Side-chain changes in a minibinder against a Hit-like protein

The target was the Hit-like protein from Candidatus Gottesmanbacteria.

Target sequence: MTAGIASLCSLSREKSAEVIFEDENTLALLDIFPSAPGHTLIIPKKHYVNITQLSSEELKCLFSSVSKLVTILGRVFDTVSFTIGINQGEISGVPHLHVHIIPRFAGDGGGIVQGVVNNKPKESLKEIGEKIRKEIYE

Starting binder sequence: QFYNLEEVLEAAEDDPEAKEFLDERFEKYAKRIEESEGGDLTPEQKLQAFNMIGAIMVSDYNKLLREKQ

Computed backbone of the complex, before any changes:
């Protein structure tokens, strides 16, 4: 038995990847450190680490799967509230693109996505907008 | 057909061809994770990485079974 199989056997005995949805290009699995009931990860089957690596069609497929899962999870857990997001780069933890889908409930102690970061810009919105437009159009 | 890695490993227990397939897939995906990280993963991050690798392997194994049909 190779070291690789031994590692998988150890992992499967403690926590196991529970696959709940699959289509041609994507998988949905339960997060093994869930923040809420039904906390789901949606991943491309191909190895990407950055959302900019996906083609337009691949992005459409990925987010179509996200939309389907939100509908399914909403029915299973009787909620219409979700936090959906991607941590990318050093903050992603695992270097494989994964979209979090987190069902939300009254009293769950959670916040909202804009509260994750507190780094208010010193530049004006006009100055920042001019920088961005220059990069897009020039 | 299978929904988690424990089921797949159990099904492959006495199947040398399946074990070789799963080992090759694990090594492939584990290598990609190692090559992509900028720093060491924490223990929690390693478990989540194995969770994602496991999900992809479950998908690979189910596909292998369908192609044998």
């Amino acid at each position: 038995m190779t070291a690789g199989i031994a590692s998988l056997c150890s992992l499967s005995r403690e926590k196991s990847a529970e696959v709940i949805f699959e289509d041609e290009n994507t998988l949905a699995l339960l997060d093994i450190f869930p923040s809420a009931p039904g906390h789901t990860l949606i991943i491309p089957k191909k190895h990407y680490v950055n959302i900019t690596q996906l083609s337009s069609e691949e992005l459409k497929c990925l987010f179509s799967s996200v939309s389907k899962l939100v509908t399914i999870l909403g029915r299973v857990f009787d909620t219409v509230s979700f936090t959906i997001g991607i941590n990318q780069g050093e903050i992603s933890g695992v270097p494989h693109l994964h979209v979090h889908i987190i069902p939300r409930f009254a009293g769950d102690g959670g916040g909202i996505v804009q509260g994750v970061v507190n780094n208010k810009p010193k530049e004006s919105l006009k100055e920042i907008g001019e920088k961005i437009r220059k990069e897009i159009y020039e | 057909q299978f929904y988690n890695l424990e089921e797949v490993l159990e099904a492959a227990e006495d199947d040398p061809e399946a074990k070789e397939f799963l080992d090759e897939r694990f090594e492939k995906y584990a290598k990609r994770i190692e090559e992509s990280e900028g720093g060491d993963l924490t223990p929690e991050q390693k478990l989540q990485a194995f969770n994602m690798i496991g999900a992809i392997m479950v998908s690979d194994y189910n596909k292998l079974l369908r192609e044998k049909q």

All structures and effects on binding were computed rather than measured, with each outcome reflecting how a predicted interface was rated.

Step 1. The change E44R, in the binder's third helix, ranked higher than the starting design. Glutamate and arginine both lay against the target's Phe33, so the partner stayed the same. A positive side chain can interact favorably with the face of an aromatic ring, which may explain the preference. The Arg44 variant became the working design.

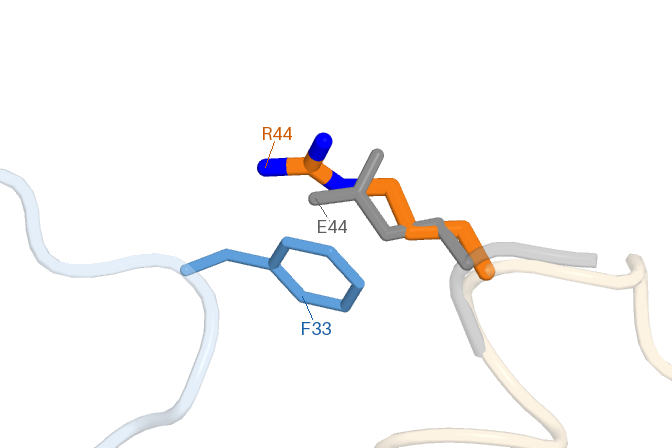
E44R beside target Phe33, with the old side chain in gray, the new one in orange and the target in blue. Throughout, dashed lines are the polar contacts of just the one model drawn; the text goes by what most predictions agree on, which may be fewer bonds.

Step 2. Together, Y3L in the binder's opening loop and R32Q in its second helix lowered predicted affinity. Gln32 stayed against target His47 and added a backbone hydrogen bond to it. However, Leu3 lacked the main-chain hydrogen bond that Tyr3 had made with target Val19, and binder Asn4 let go of target Glu18. The loosened loop was a plausible cause, though neither change was tested alone.

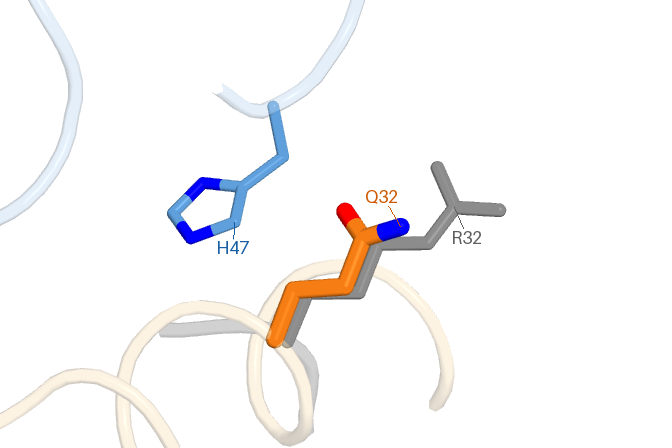
R32Q shown with His47 of the target.

Step 3. M52P, in the third helix, was predicted to be deleterious. Met52 had reached target Ile43, Val94, His96 and His98, whereas proline kept only Ile43 and His96. The binder also shifted, and its Ile33 and Ser36 left target Pro95. Proline is short and cannot donate a helical hydrogen bond, so it probably both underfilled the site and disturbed the helix.

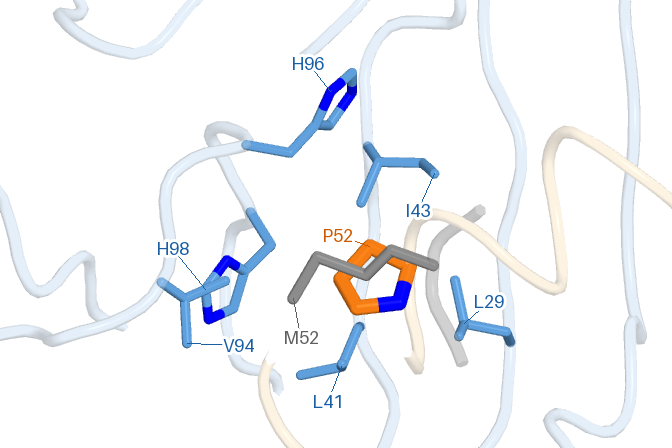
M52P among target Ile43, Val94, His96 and His98.

Step 4. With F26N in the second helix, the design was a poorer predicted binder. Phe26 had covered Gly4, Ile5 and Leu8 on the target's N-terminal helix. Of these, asparagine retained only Leu8, while forming a hydrogen bond to the backbone of target Ala3. That bond apparently did not repay the loss of broad nonpolar contact.

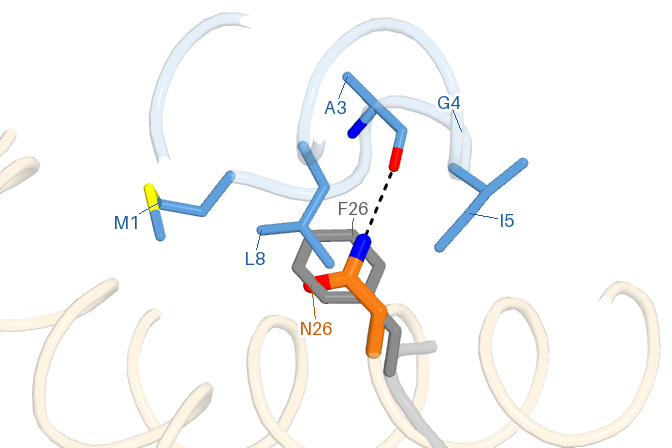
F26N near target Ala3, Gly4, Ile5 and Leu8.

Step 5. Pairing F26D with I53L in the third helix made predicted affinity much lower. Asp26 hydrogen-bonded to the backbone of target Ile5 and Ala6 but gave up the ring's contacts with Gly4 and Leu8. Leu53 only grazed target Ile5, where Ile53 had had no steady partner, and binder Ser36 lost its bond to target His47. The result fitted a preference for a nonpolar residue at position 26, although I53L may have contributed.

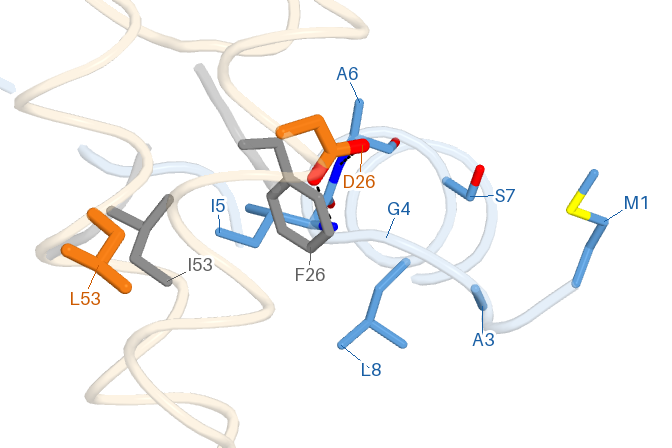
F26D and I53L with target Gly4, Ile5, Ala6 and Leu8.

Step 6. The combination of L5V in the first helix and A49G in the third ranked lower. Val5 still met target Leu8, as leucine had, but Gly49 hardly reached target Val94, against which alanine had rested. Both changes removed nonpolar bulk and brought in residues less suited to helices, so either could have been responsible.

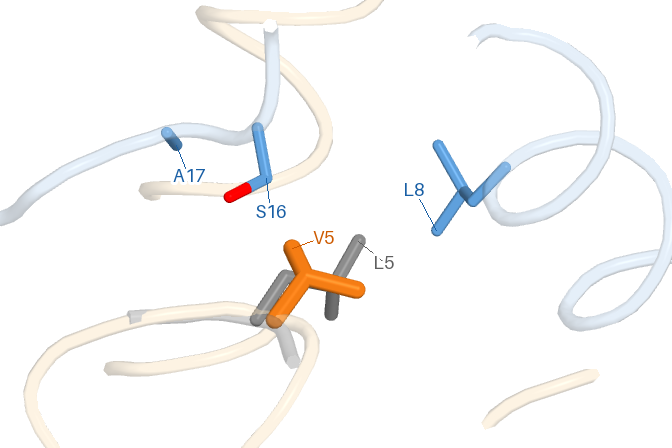
L5V alongside target Leu8, Ser16 and Ala17.

Step 7. R44Y with M52Y, both in the third helix, gave a much poorer predicted binder. Tyr44 remained on target Phe33 without arginine's charge. Tyr52 touched target Ile43 and His96 but lost methionine's contacts with Val94 and His98, while binder Ala49 also parted from Val94. A rigid ring may have fitted badly where a flexible chain had lain, but its share of the loss was not isolated.

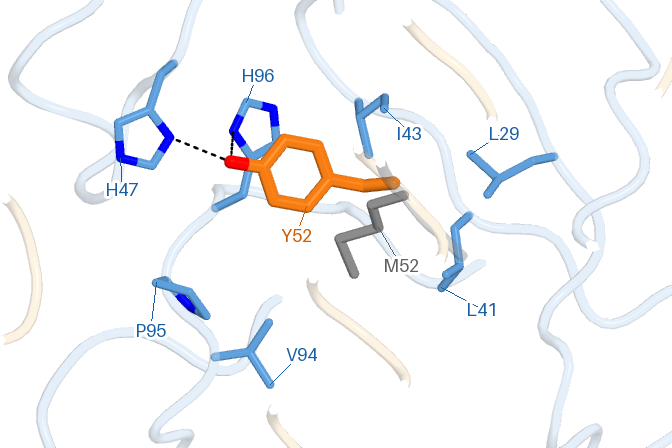
M52Y surrounded by target residues including Leu41, Ile43, Val94 and His96.

Step 8. On its own, M52Q was predicted to be strongly deleterious. Of methionine's target partners, Gln52 kept only Ile43, and nearby binder Gln48 moved from target Leu41 and Val94 toward Ile32 and Phe33. Because glutamine is close to methionine in size, the likely problem was a polar amide in a largely nonpolar site.

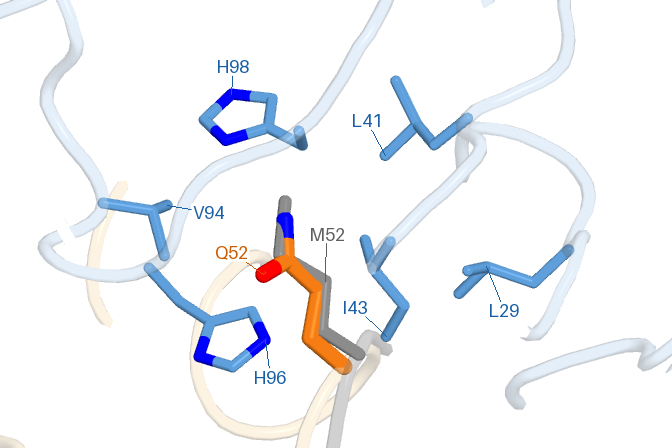
M52Q with target Leu41, Ile43, Val94, His96 and His98.

Step 9. Predicted affinity fell sharply with N4F in the opening loop and N51H in the third helix.

Phe4 stayed against target Glu18 but could not replace asparagine's hydrogen bond to it. Asn51 had bonded to the target backbone at Ala17 and Leu30, whereas histidine bonded at Ser16 and Leu30. Binder Gln48 also lost its bond to target Asp31, suggesting that the larger ring unsettled its neighbors, though the two changes could not be separated.

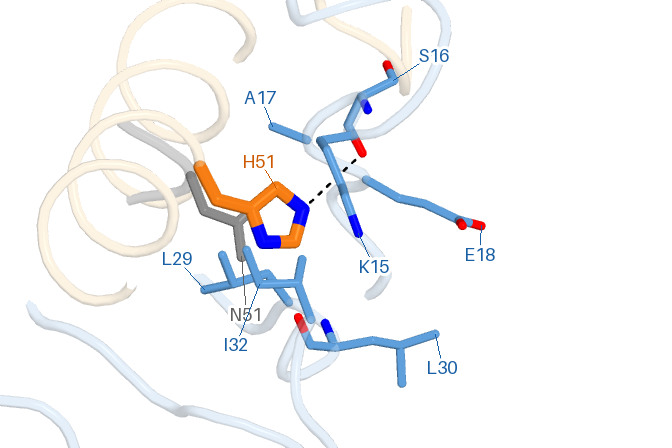
N51H beside target Ser16, Ala17, Leu29, Leu30 and Ile32.

Step 10. R44F ranked lower than the working design, which still carried only E44R. Phenylalanine sat against target Phe33 just as arginine had, while binder Gln48 lost touch with target Leu41. Since every residue tried at position 44 met Phe33, contact alone did not explain the ranking. Arginine's positive charge or flexible reach may have made the difference.

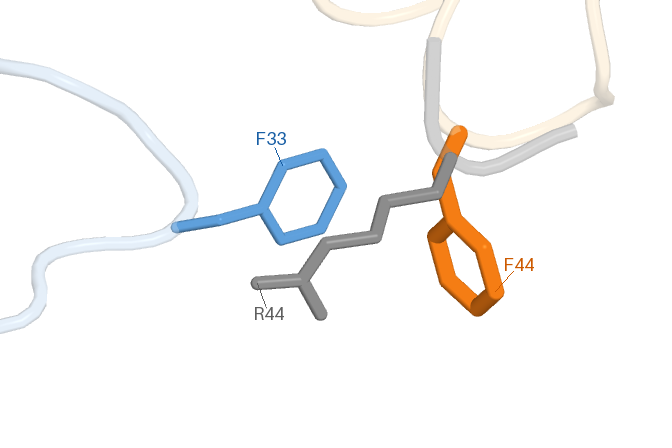
R44F next to the target's Phe33.

Step 11. When R32E in the second helix accompanied I56L in the third, predicted affinity was higher. Glu32 kept arginine's contact with target His47 and added a backbone hydrogen bond to it. Leu56 held on to target Leu27 and Ile43 and also reached Lys45, although binder Met52 lost target His96. Leucine's shape or the charge reversal could have helped; a similar His47 bond had not been enough in step 2. Both changes entered the working design.

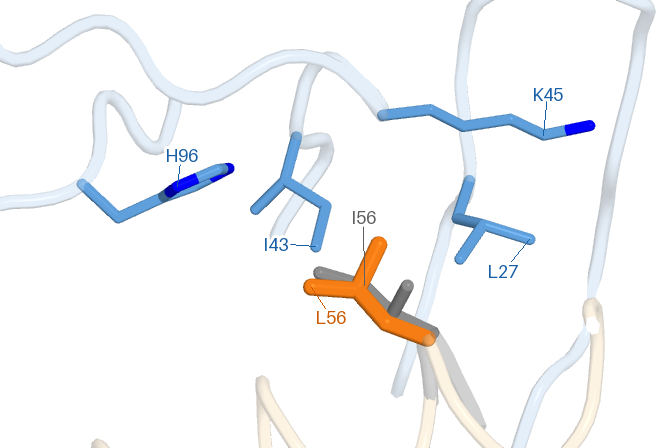
I56L with target Leu27, Ile43, Lys45 and His96.

Step 12. D23W in the second helix plus N51W in the third ranked far lower. Trp23 lay across target Gly4, Ile5 and Leu8, a region that aspartate had only skimmed, but binder Leu5 and Phe26 lost contact with Leu8 and Gly4, respectively. Trp51 spread over target Lys15, Ser16 and Ala17, giving up Leu29 and the hydrogen bond to the Leu30 backbone. The bulky rings seemed to gain surface by displacing better-fitting interactions.

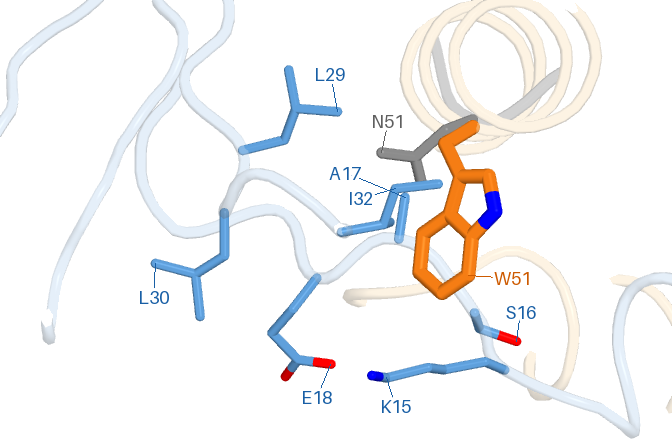
N51W among target Lys15, Ser16, Ala17, Leu30 and Ile32.

Step 13. E37A, in the loop between the binder's second and third helices, was predicted to be neutral. Both side chains merely brushed target Pro95, so the glutamate probably contributed little at this edge of the interface. The change was not kept.

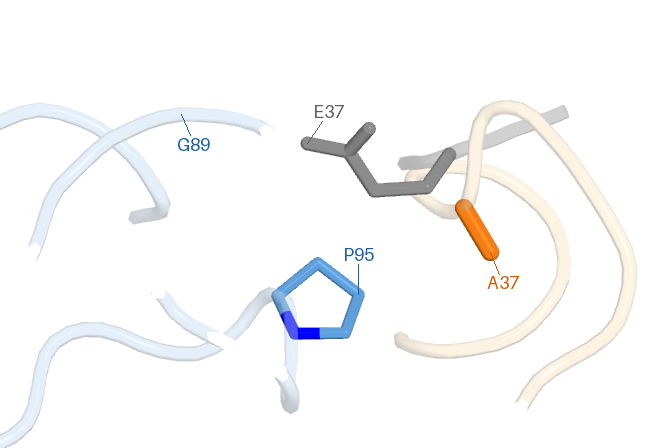
E37A near target Gly89 and Pro95.

Step 14. D23E together with L47M in the third helix left predicted affinity about the same. Glu23 settled more firmly against target Ile5 than aspartate had. Met47 preserved leucine's contact with target Phe33 while exchanging Leu11 for Lys15. These conservative changes appeared to rearrange contacts without a net gain, and neither was carried forward.

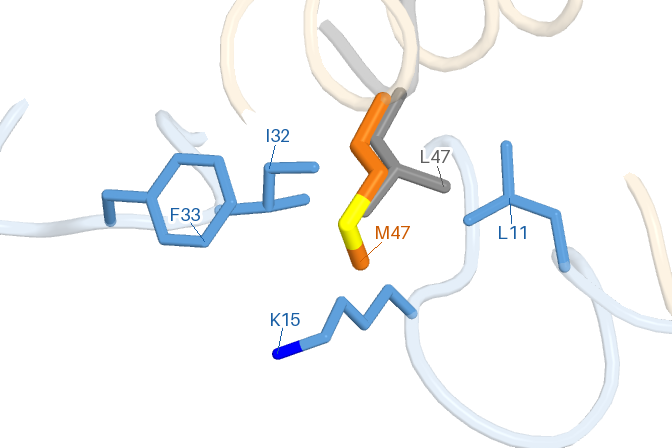
L47M with target Leu11, Lys15, Ile32 and Phe33.

Step 15. A design combining D23E with Q45E in the third helix ranked about level with the working design. Glu23 again rested on target Ile5, and Glu45 met target Gly93 as glutamine had. That contact seemed to tolerate either an amide or a negative charge. The working design stayed as it was.

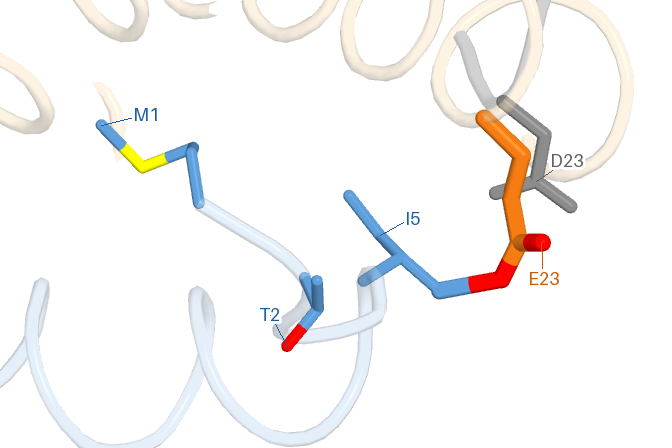
D23E beside target Met1, Thr2 and Ile5.

Step 16. The pair L47M and M52I was predicted to be neutral and was not adopted. Met47 again traded target Leu11 for Lys15. Ile52 kept target Val94 and touched Leu41 and His96 in place of Ile43 and His98. Set beside proline, tyrosine and glutamine, this suggested that the site could accept another aliphatic side chain of about methionine's size.

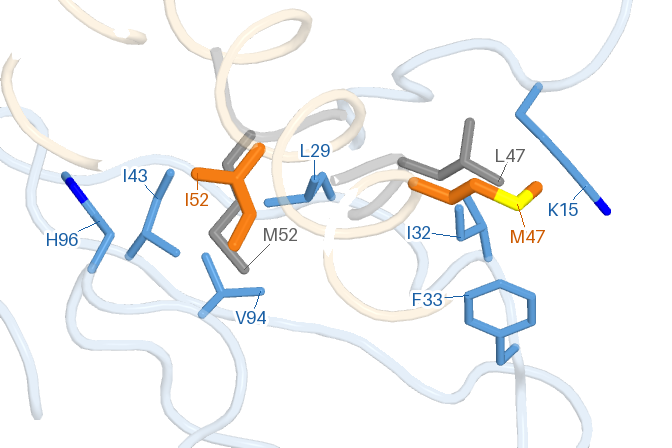
M52I and L47M with target Lys15, Phe33, Ile43, Val94 and His96.

The best design overall came from step 11. It carried R32E, E44R and I56L, ranked higher than the start and had a confidently predicted interface.

Final binder sequence: QFYNLEEVLEAAEDDPEAKEFLDERFEKYAKEIEESEGGDLTPRQKLQAFNMIGALMVSDYNKLLREKQ

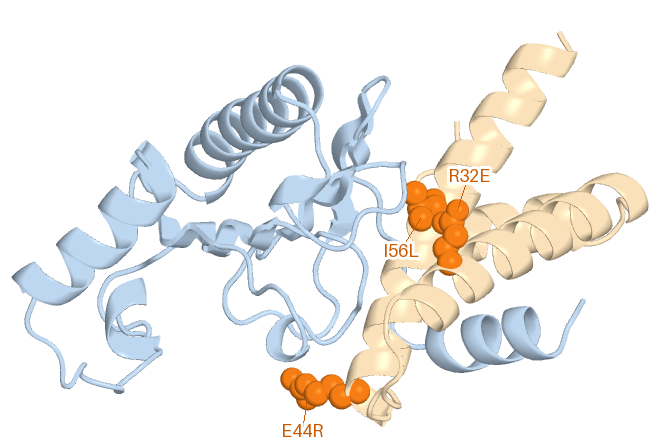
The whole final complex, with the target in pale blue, the binder in pale orange and side chains that differ from the start as orange spheres.

The predictions favored a binder whose third helix carried a nonpolar center bordered by hydrogen bonds. Position 52 suited methionine, or apparently isoleucine, near target Val94, and Leu56 covered target Leu27, Ile43 and Lys45. Around them, binder Gln48, Asn51 and Ser59 bonded to target Asp31, the Leu30 backbone and Glu22, respectively. Arginine was preferred at position 44, facing target Phe33. Outside that helix, the favored design kept Phe26 against the target's N-terminal helix, Tyr3 and Asn4 along target Val19 and Glu18, and Glu32 and Ser36 at target His47. Glu32 and Leu56 were supported only as a pair.

The predictions argued against proline or glutamine at binder position 52, a small polar residue at 26 and phenylalanine at 44. Less directly, paired changes cautioned against rings at 51 or 52, trimming positions 5 and 49, and disturbing the opening loop's hydrogen bonds.